# Side-chain changes in a minibinder against an AfsR/SARP family regulator

A surface that mixes arginines and small hydroxyl groups with exposed proline and tyrosine rings poses a chemical problem: a binder must cover the nonpolar parts while compensating the polar ones for the water they lose. Such a site lies on the target, an AfsR/SARP family transcriptional regulator from Cryptosporangium, whose sequence here may represent a single domain.

Target sequence: MLGPIEVVREGSPPRALPRRQRAMLARLILARGRVVEFDALARSVWGDEGGPADVRPALYTLASRLRGALGAGLVTELDGYALRVPGSAVDAWEFEAGLRAARAATGPAALSAYDRLLSWWRGRAFDEFADGFAAAESARLEALRSAATNERRSLLNP

Starting minibinder, 88 residues: MEREELAAAVDRLIAAVEARYPSASEENKESMAYALRELKAQKKKGFDPFKLYDAIRIALATMGLRWSEMFPDQRDLFRRIFGDRIGR

Predicted complex (target, then binder):
Amino acid sequence: MLGPIEVVREGSPPRALPRRQRAMLARLILARGRVVEFDALARSVWGDEGGPADVRPALYTLASRLRGALGAGLVTELDGYALRVPGSAVDAWEFEAGLRAARAATGPAALSAYDRLLSWWRGRAFDEFADGFAAAESARLEALRSAATNERRSLLNP
Amino acid sequence: MEREELAAAVDRLIAAVEARYPSASEENKESMAYALRELKAQKKKGFDPFKLYDAIRIALATMGLRWSEMFPDQRDLFRRIFGDRIGR
């Protein structure tokens, strides 16, 4: 989520997803393991551009395809879907955890931690969804990126 | 027995979707085609409960049917396979 949205499986290169699969994935990550109800998920995937009259067949099909791309973690519930994966599976979540650790460190260890964290960024947080349903979370992550950059600079210029 | 009953249920579902396909909206035709492919693959390769549940759910949604409407006498079968996810 720290740039263009993609899936990386162990031992494989990053995998591009179709736009609607990227939208569903981003929305589920935003929910942090909570169930996203079908109507809310459909609003994120199709937005205001006139989705299907009945979103259920298309949404169920999209989720089935996304599950195939992910391999694991996509949970089907009666009224929606959830993404339940370890915190290390999502770059944005790992960045936040790593930032807390970097702030607790001192000296060269802190500098190395900031360098590693900042190197994970490949573009704007949540990318194409930063101007839509992920706007608040994108802005929050970008503020953390800026804070991390300034904190790293302070270590270099005591 | 359970596998044979499940295969028969899947066959009826495939037939029902195929019968409705020519008159379906273009949006539903894509989902119908996907569900048909997945159901037929499950018959050939063996039934994975997670993949089968997804495929059946898609197929029912394209037809606007509940589980009880499509499978009125097989409630216990599907509860054993899919647990409490089956609504009525």
């Amino acid at each position: 989520m720290l740039g263009p949205i993609e899936v990386v499986r162990e031992g494989s290169p990053p995998r591009a997803l179709p736009r609607r699969q990227r939208a569903m994935l981003a929305r589920l990550i935003l929910a942090r393991g909570r169930v996203v109800e079908f109507d809310a998920l459909a609003r994120s995937v199709w937005g205001d551009e006139g989705g299907p009259a009945d979103v259920r067949p298309a949404l169920y099909t999209l989720a089935s395809r996304l599950r195939g791309a992910l391999g694991a973690g996509l949970v089907t519930e009666l009224d929606g879907y959830a993404l339940r994966v370890p915190g290390s599976a999502v770059d944005a979540w790992e960045f936040e955890a790593g930032l807390r650790a970097a702030r607790a460190a001192t000296g060269p260890a802190a500098l190395s931690a900031y360098d590693r964290l900042l190197s994970w960024w490949r573009g704007r947080a949540f990318d194409e969804f930063a101007d839509g349903f992920a706007a608040a979370e994108s802005a929050r992550l970008e503020a953390l990126r800026s804070a991390a950059t300034n904190e790293r600079r302070s270590l270099l210029n005591p | 027995m359970e596998r044979e009953e499940l295969a028969a249920a899947v066959d009826r579902l495939i037939a029902a979707v195929e019968a409705r396909y020519p008159s379906a909206s273009e949006e539903n035709k894509e989902s119908m085609a996907y569900a048909l492919r997945e159901l037929k693959a499950q018959k050939k390769k063996g039934f994975d409960p997670f993949k089968l549940y997804d495929a059946i759910r898609i197929a029912l949604a394209t037809m606007g049917l509940r589980w009880s409407e499509m499978f009125p006498d097989q409630r216990d079968l599907f509860r054993r396979i899919f647990g409490d996810r089956i609504g009525r």

All structures and binding effects described here, however reasonable they seem, are computed and have not been measured.

Helices 2 and 3 of the binder lie against a target helix that includes P57, Y60, T61, S64, R65 and R67. Each trial modifies the working design, meaning the best design so far. Changes always refer to the binder, and target residues are identified as such.

## Helices 2 and 3 against the target helix and its flanks

Trial 1 is Y34T/D54Q/R57L. Binder Y34 lies against target T61, S64 and R65 and hydrogen-bonds to the serine, D54 touches target S64 and pairs with target R67, and R57 rests on target Y60. Predicted affinity decreases sharply, and the starting design stays. The variant has no reliable placement on the target. Losing a ring and a salt bridge could explain this, but the three changes cannot be separated.

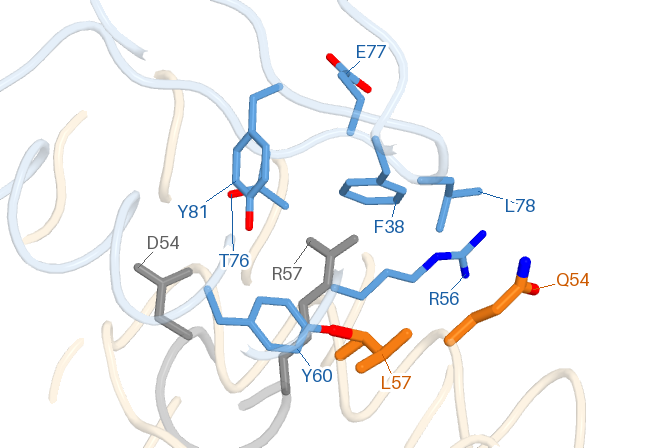
R57L and D54Q near target Y60, T76 and L78, with old side chains in gray, new ones in orange and target residues in blue. These views use one predicted model apiece and draw its polar contacts as dashes; only those that persist from model to model count as bonds in the text.

Trial 2 makes Y53L in helix 3, where the tyrosine only grazes T76 on a target strand. The variant outperforms the start in silico and becomes the working design. L53 now sits against target T76, as does binder R57, while F50 meets target R67 and D54 gains a hydrogen bond to target S64. The smaller leucine probably lets this helix settle more closely.

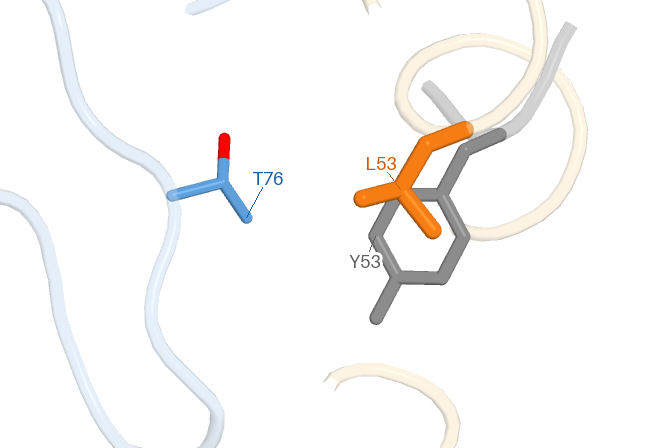
Y53L beside target T76.

Trial 3, E27K, reverses the charge of a helix 2 residue that leans on P52 in a target loop. A large decrease in predicted affinity follows, and E27 is retained. The lysine still reaches the proline, but binder D54 loses its hydrogen bond to target S64. Added positive charge may be unwelcome at this arginine-rich site, though the contacts hardly explain so large an effect.

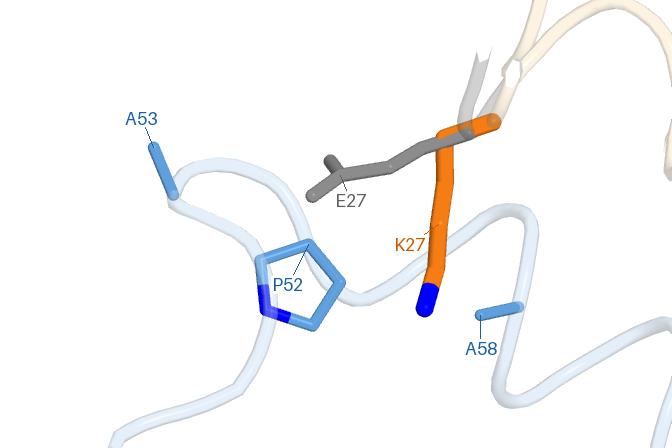
E27K with target P52, A53 and A58.

Trial 4 combines N28D/D54E/A61S. N28 brushes target P57, D54 bonds to target S64 and R67, and A61 nestles among target R56, P57 and Y60. The combination underperforms badly in silico and is dropped. No dependable complex emerges. A longer acid or a hydroxyl in a snug, largely nonpolar spot could each disturb the fit.

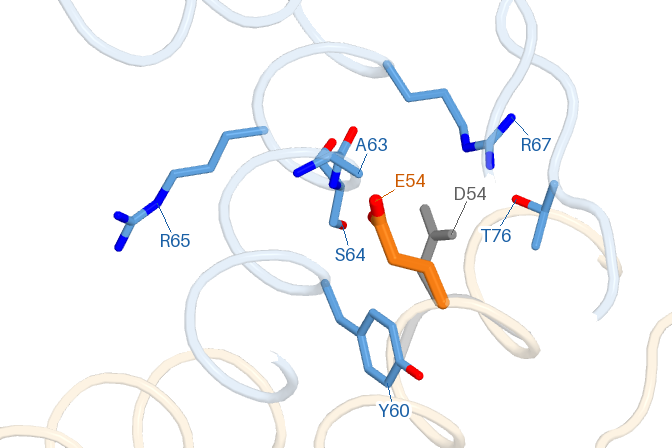
D54E near target S64 and R67, with the variant superimposed on the earlier design's pose.

In trial 5, E30D/F50Y/R57N, the original E30 forms a salt bridge with target R65, F50 touches target R67, and R57 spans target Y60 and T76. Predicted affinity decreases steeply, so none is kept. D30 and Y50 hold no steady contact, and N57 only skims target Y60. Binder L53 also leaves target T76, and A61 leaves target R56, suggesting a general loosening.

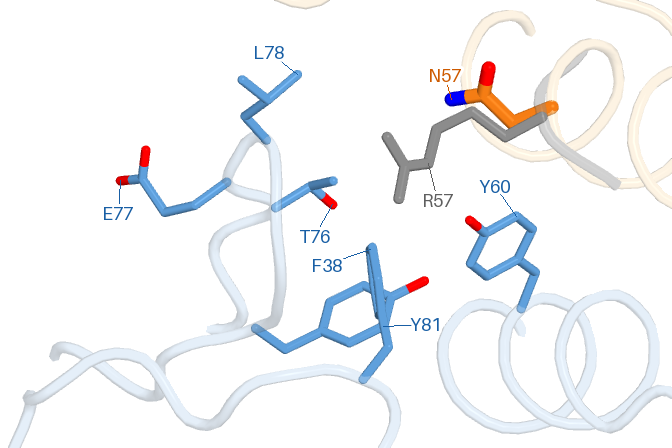
R57N among target Y60, T76, E77 and L78.

Trial 6 places I58F in helix 3, where isoleucine fits against target Y60 and T61. The variant underperforms by a wide margin in silico, and I58 remains. Its binding geometry is uncertain, plausibly because the larger, rigid ring cannot fit between the helices.

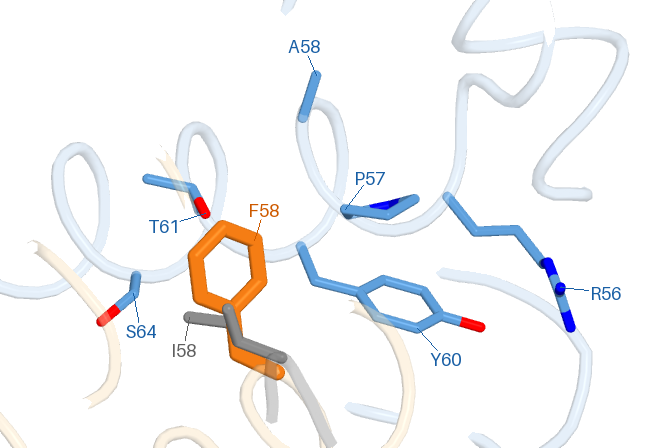
I58F near target Y60 and T61, with the variant overlaid on the earlier design's pose.

Trial 7, D54H, replaces the aspartate that hydrogen-bonds to target S64 and pairs with target R67. Predicted affinity decreases greatly, and the change is discarded. The model finds no convincing arrangement. Histidine is bulkier and mostly neutral, so it presumably cannot stand in for the carboxylate.

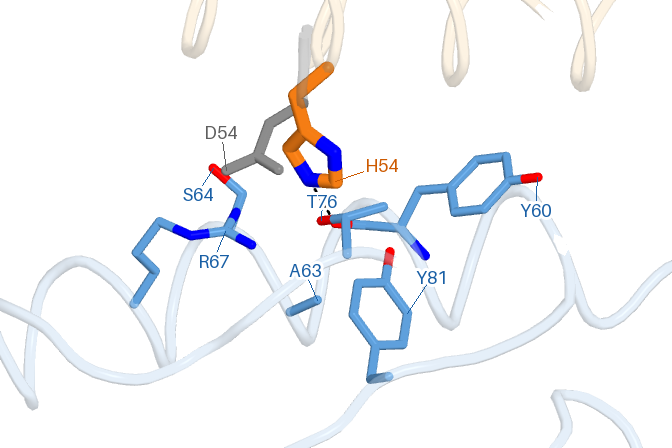
D54H with target Y60, S64 and R67.

Trial 8 applies E30R to the salt-bridge partner of target R65. This variant severely underperforms in silico, leaving the working design as it was. It adopts no well-defined position on the target, and the likely cause is that an attractive pair becomes two repelling arginines.

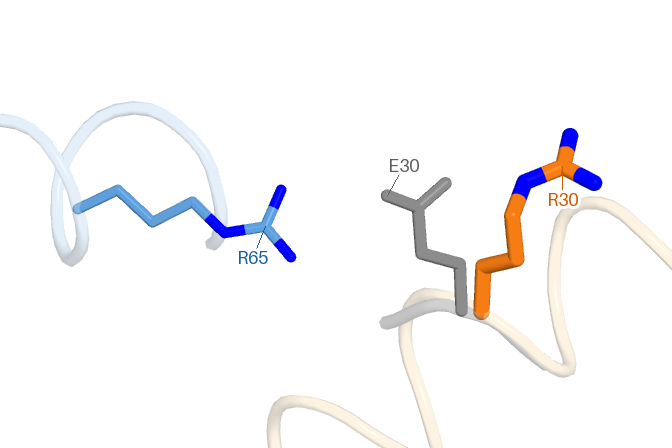
E30R and target R65, with the variant placed on the earlier design's pose.

## The central contacts and their rim

Trial 9 introduces Y34H/R57Q/D84G. Y34 covers target T61, S64 and R65, R57 contacts target Y60 and T76, and loop residue D84 lightly touches target L78. Predicted affinity increases, and all three changes enter the working design. H34 keeps target T61 and the hydrogen bond to target S64, Q57 keeps target Y60, and G84 stays marginal. Binder F50 extends onto target V75 and T76, whereas S31 loses target P57 and D54 loses its hydrogen bond to target S64. Smaller side chains may let the binder shift toward the strand, but the gain belongs to the set.

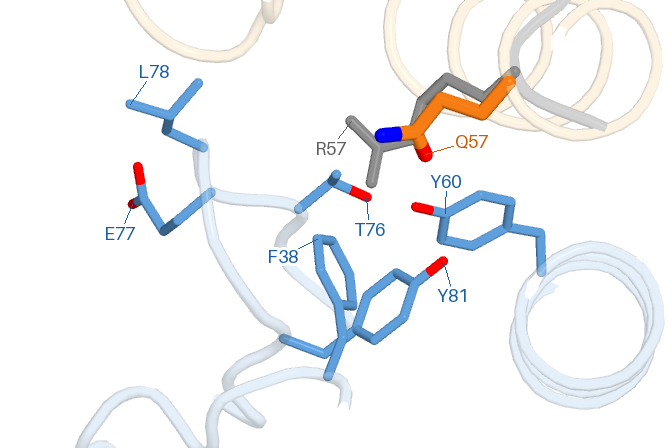
R57Q beside target Y60, T76 and L78.

Trial 10 tests N28D alone, at a helix 2 position that scarcely reaches target P57. It underperforms in silico and is set aside. The aspartate makes the same faint contact, so the contacts offer no explanation.

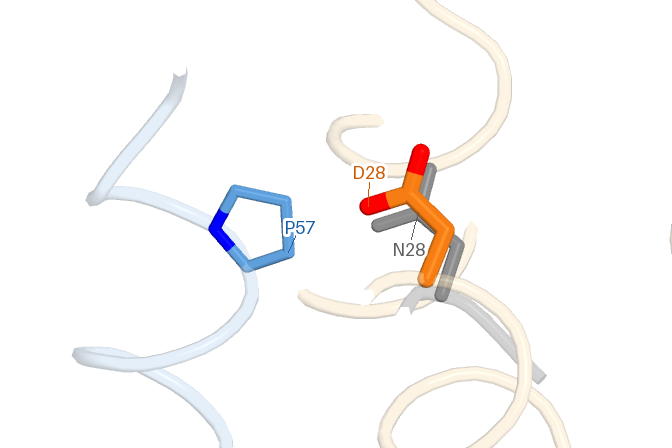
N28D next to target P57.

Trial 11, F50M, exchanges the ring lying across target R67, V75 and T76 for a flexible chain. Predicted affinity is essentially unchanged, and F50 stays. Methionine touches only the arginine, which suggests that the strand contacts at this position contribute little.

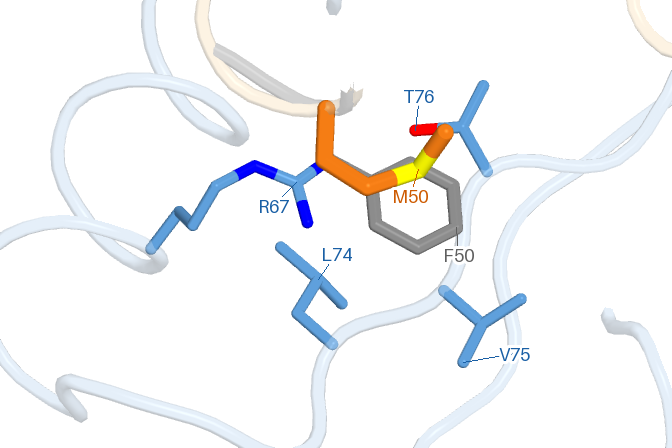
F50M with target R67, V75 and T76.

Trial 12 restores arginine through Q57R, where glutamine rests on target Y60. The reversion decreases predicted affinity, so Q57 is kept. Yet the arginine adds contacts with target T76 and L78 and hydrogen bonds to the backbone of target E77 and L78. Binder D54 gains a hydrogen bond to target T76, while binder R85 loses its packing there. The two binder arginines may compete for one strand, and extra contacts need not repay the cost of immobilizing a long, charged side chain.

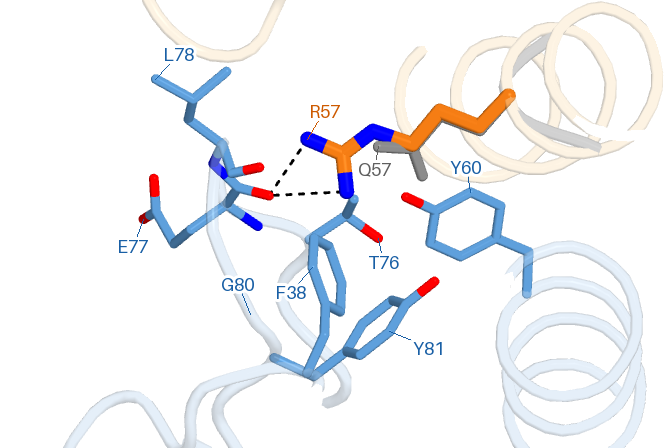
Q57R alongside target Y60, T76, E77 and L78.

Trial 13 isolates D54E, lengthening the acid that touches target S64 and pairs with target R67. The decrease in predicted affinity is large, and aspartate is retained. No trustworthy pose results even though the charge is preserved. Together with the glutamine and histidine variants, this points to a need for a short side chain, probably an acidic one.

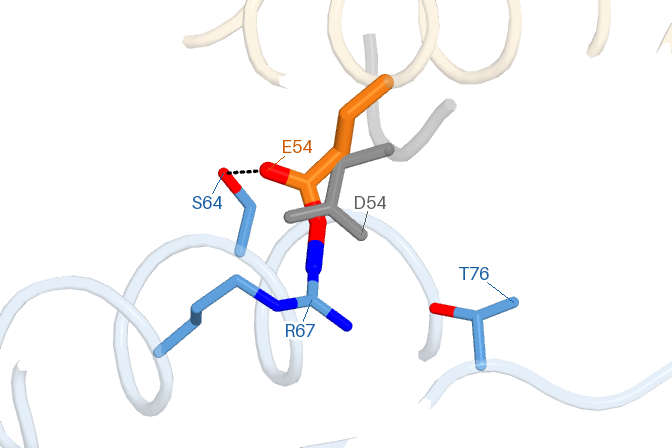
D54E with target S64, R67 and T76.

Trial 14 makes K51R in helix 3, where lysine is at the edge of contact with target R67. The two designs perform about equally in silico, and K51 stays. The new arginine is just as peripheral, as might be expected when the charge is conserved.

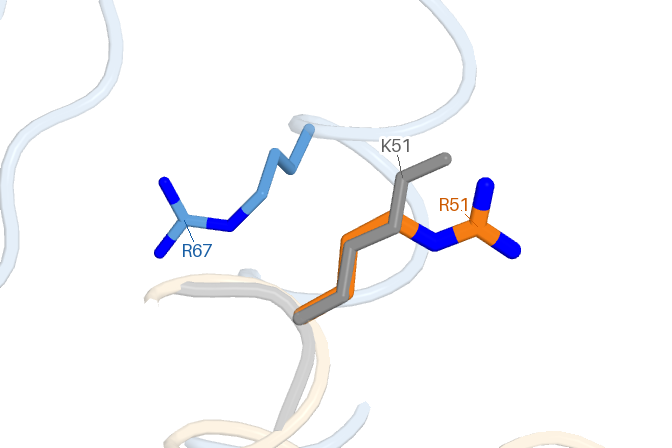
K51R near target R67.

## The C-terminal loop and helix 2

Trial 15 is E30D/R85Y/I86P. E30 pairs with target R65, and I86 grazes target L78. R85 lies along target T76 and E77, bonding to the backbone of the first and forming a salt bridge with the second. The variant underperforms in silico and is not adopted. D30 keeps the salt bridge and binder S31 regains target P57, but Y85 merely brushes target L78 and P86 has no stable partner. Loss of the loop's hold is a reasonable, though unisolated, cause.

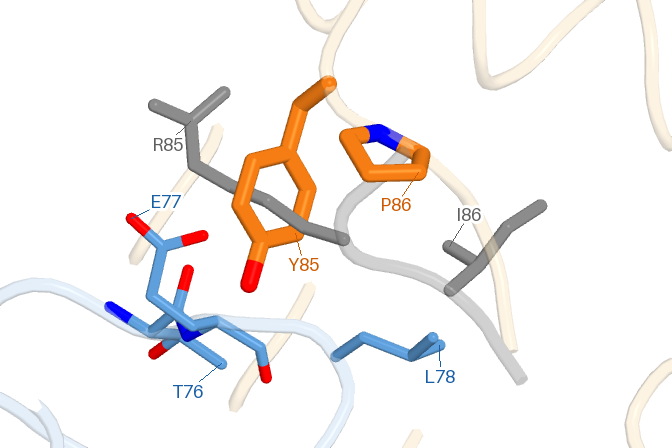
R85Y and I86P near target T76, E77 and L78, with the old binder superimposed on the new pose.

Trial 16, S31H, enlarges a helix 2 serine that hydrogen-bonds to target T61. Predicted affinity increases, and H31 joins the working design. Histidine preserves that bond while lying against target P57, A58 and T61, and binder E27 gains a hydrogen bond to the backbone of target A53. The ring appears to fill spare room without giving up the polar interaction.

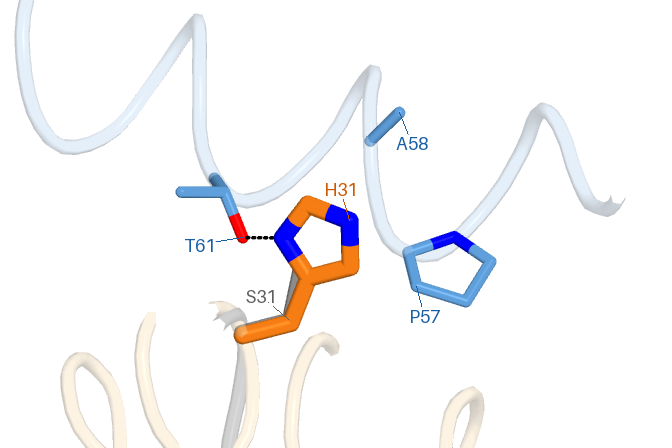
S31H with target P57, A58 and T61.

Trial 17 combines E27V/H34E/F50Y. E27 engages target P52 and A53, H34 meets target T61 and S64, and F50 covers target R67, V75 and T76. In silico the variant underperforms heavily, and the changes are dropped. V27 leaves the target loop, E34 trades target S64 for a salt bridge with target R65, and Y50 keeps the ring's contacts. Binder R85 loses its packing on target T76 and its salt bridge with target E77. These scattered losses probably outweigh the new ion pair.

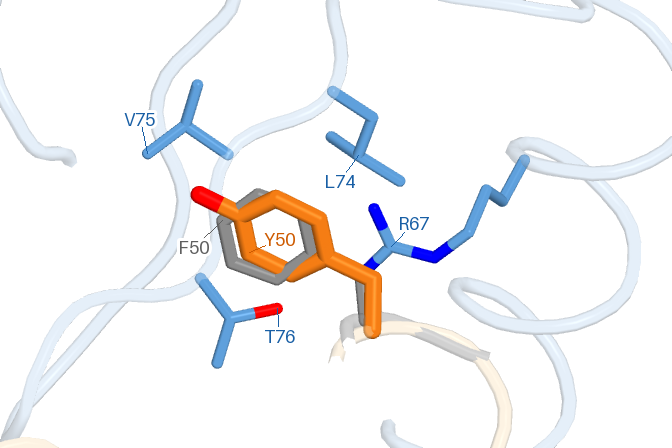
F50Y beside target R67, V75 and T76.

## The interface as a whole

The best design overall comes from trial 16 and carries S31H/Y34H/Y53L/R57Q/D84G. It far outperforms the start in silico, and its interface is predicted with confidence.

Final sequence: MEREELAAAVDRLIAAVEARYPSASEENKEHMAHALRELKAQKKKGFDPFKLLDAIQIALATMGLRWSEMFPDQRDLFRRIFGGRIGR

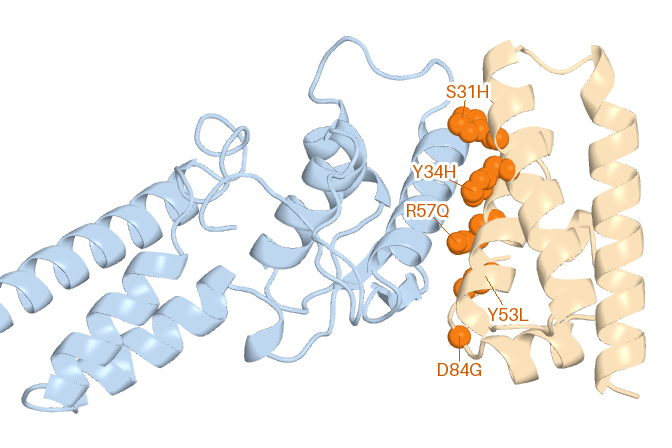
The final complex, with the target in pale blue, the binder in pale orange and side chains that differ from the start as orange spheres.

The predictions favor a binder that meets the target's arginines with acids: E30 opposite target R65, and specifically aspartate at position 54 opposite target R67. Compact I58, A61 and T62 cover the patch formed by target P57, Y60 and T61. Histidines at binder positions 31 and 34 combine packing with hydrogen bonds to target T61 and S64, although only H31 is tested alone.

At the edges, the favored design holds the target loop with E27 and the target strand with L53 and R85. Glutamine is preferred to arginine at binder position 57, while position 50 accepts phenylalanine or methionine. The predictions argue against positive charge at binder positions 27 and 30, aspartate at 28, a larger side chain at 54 and phenylalanine at 58.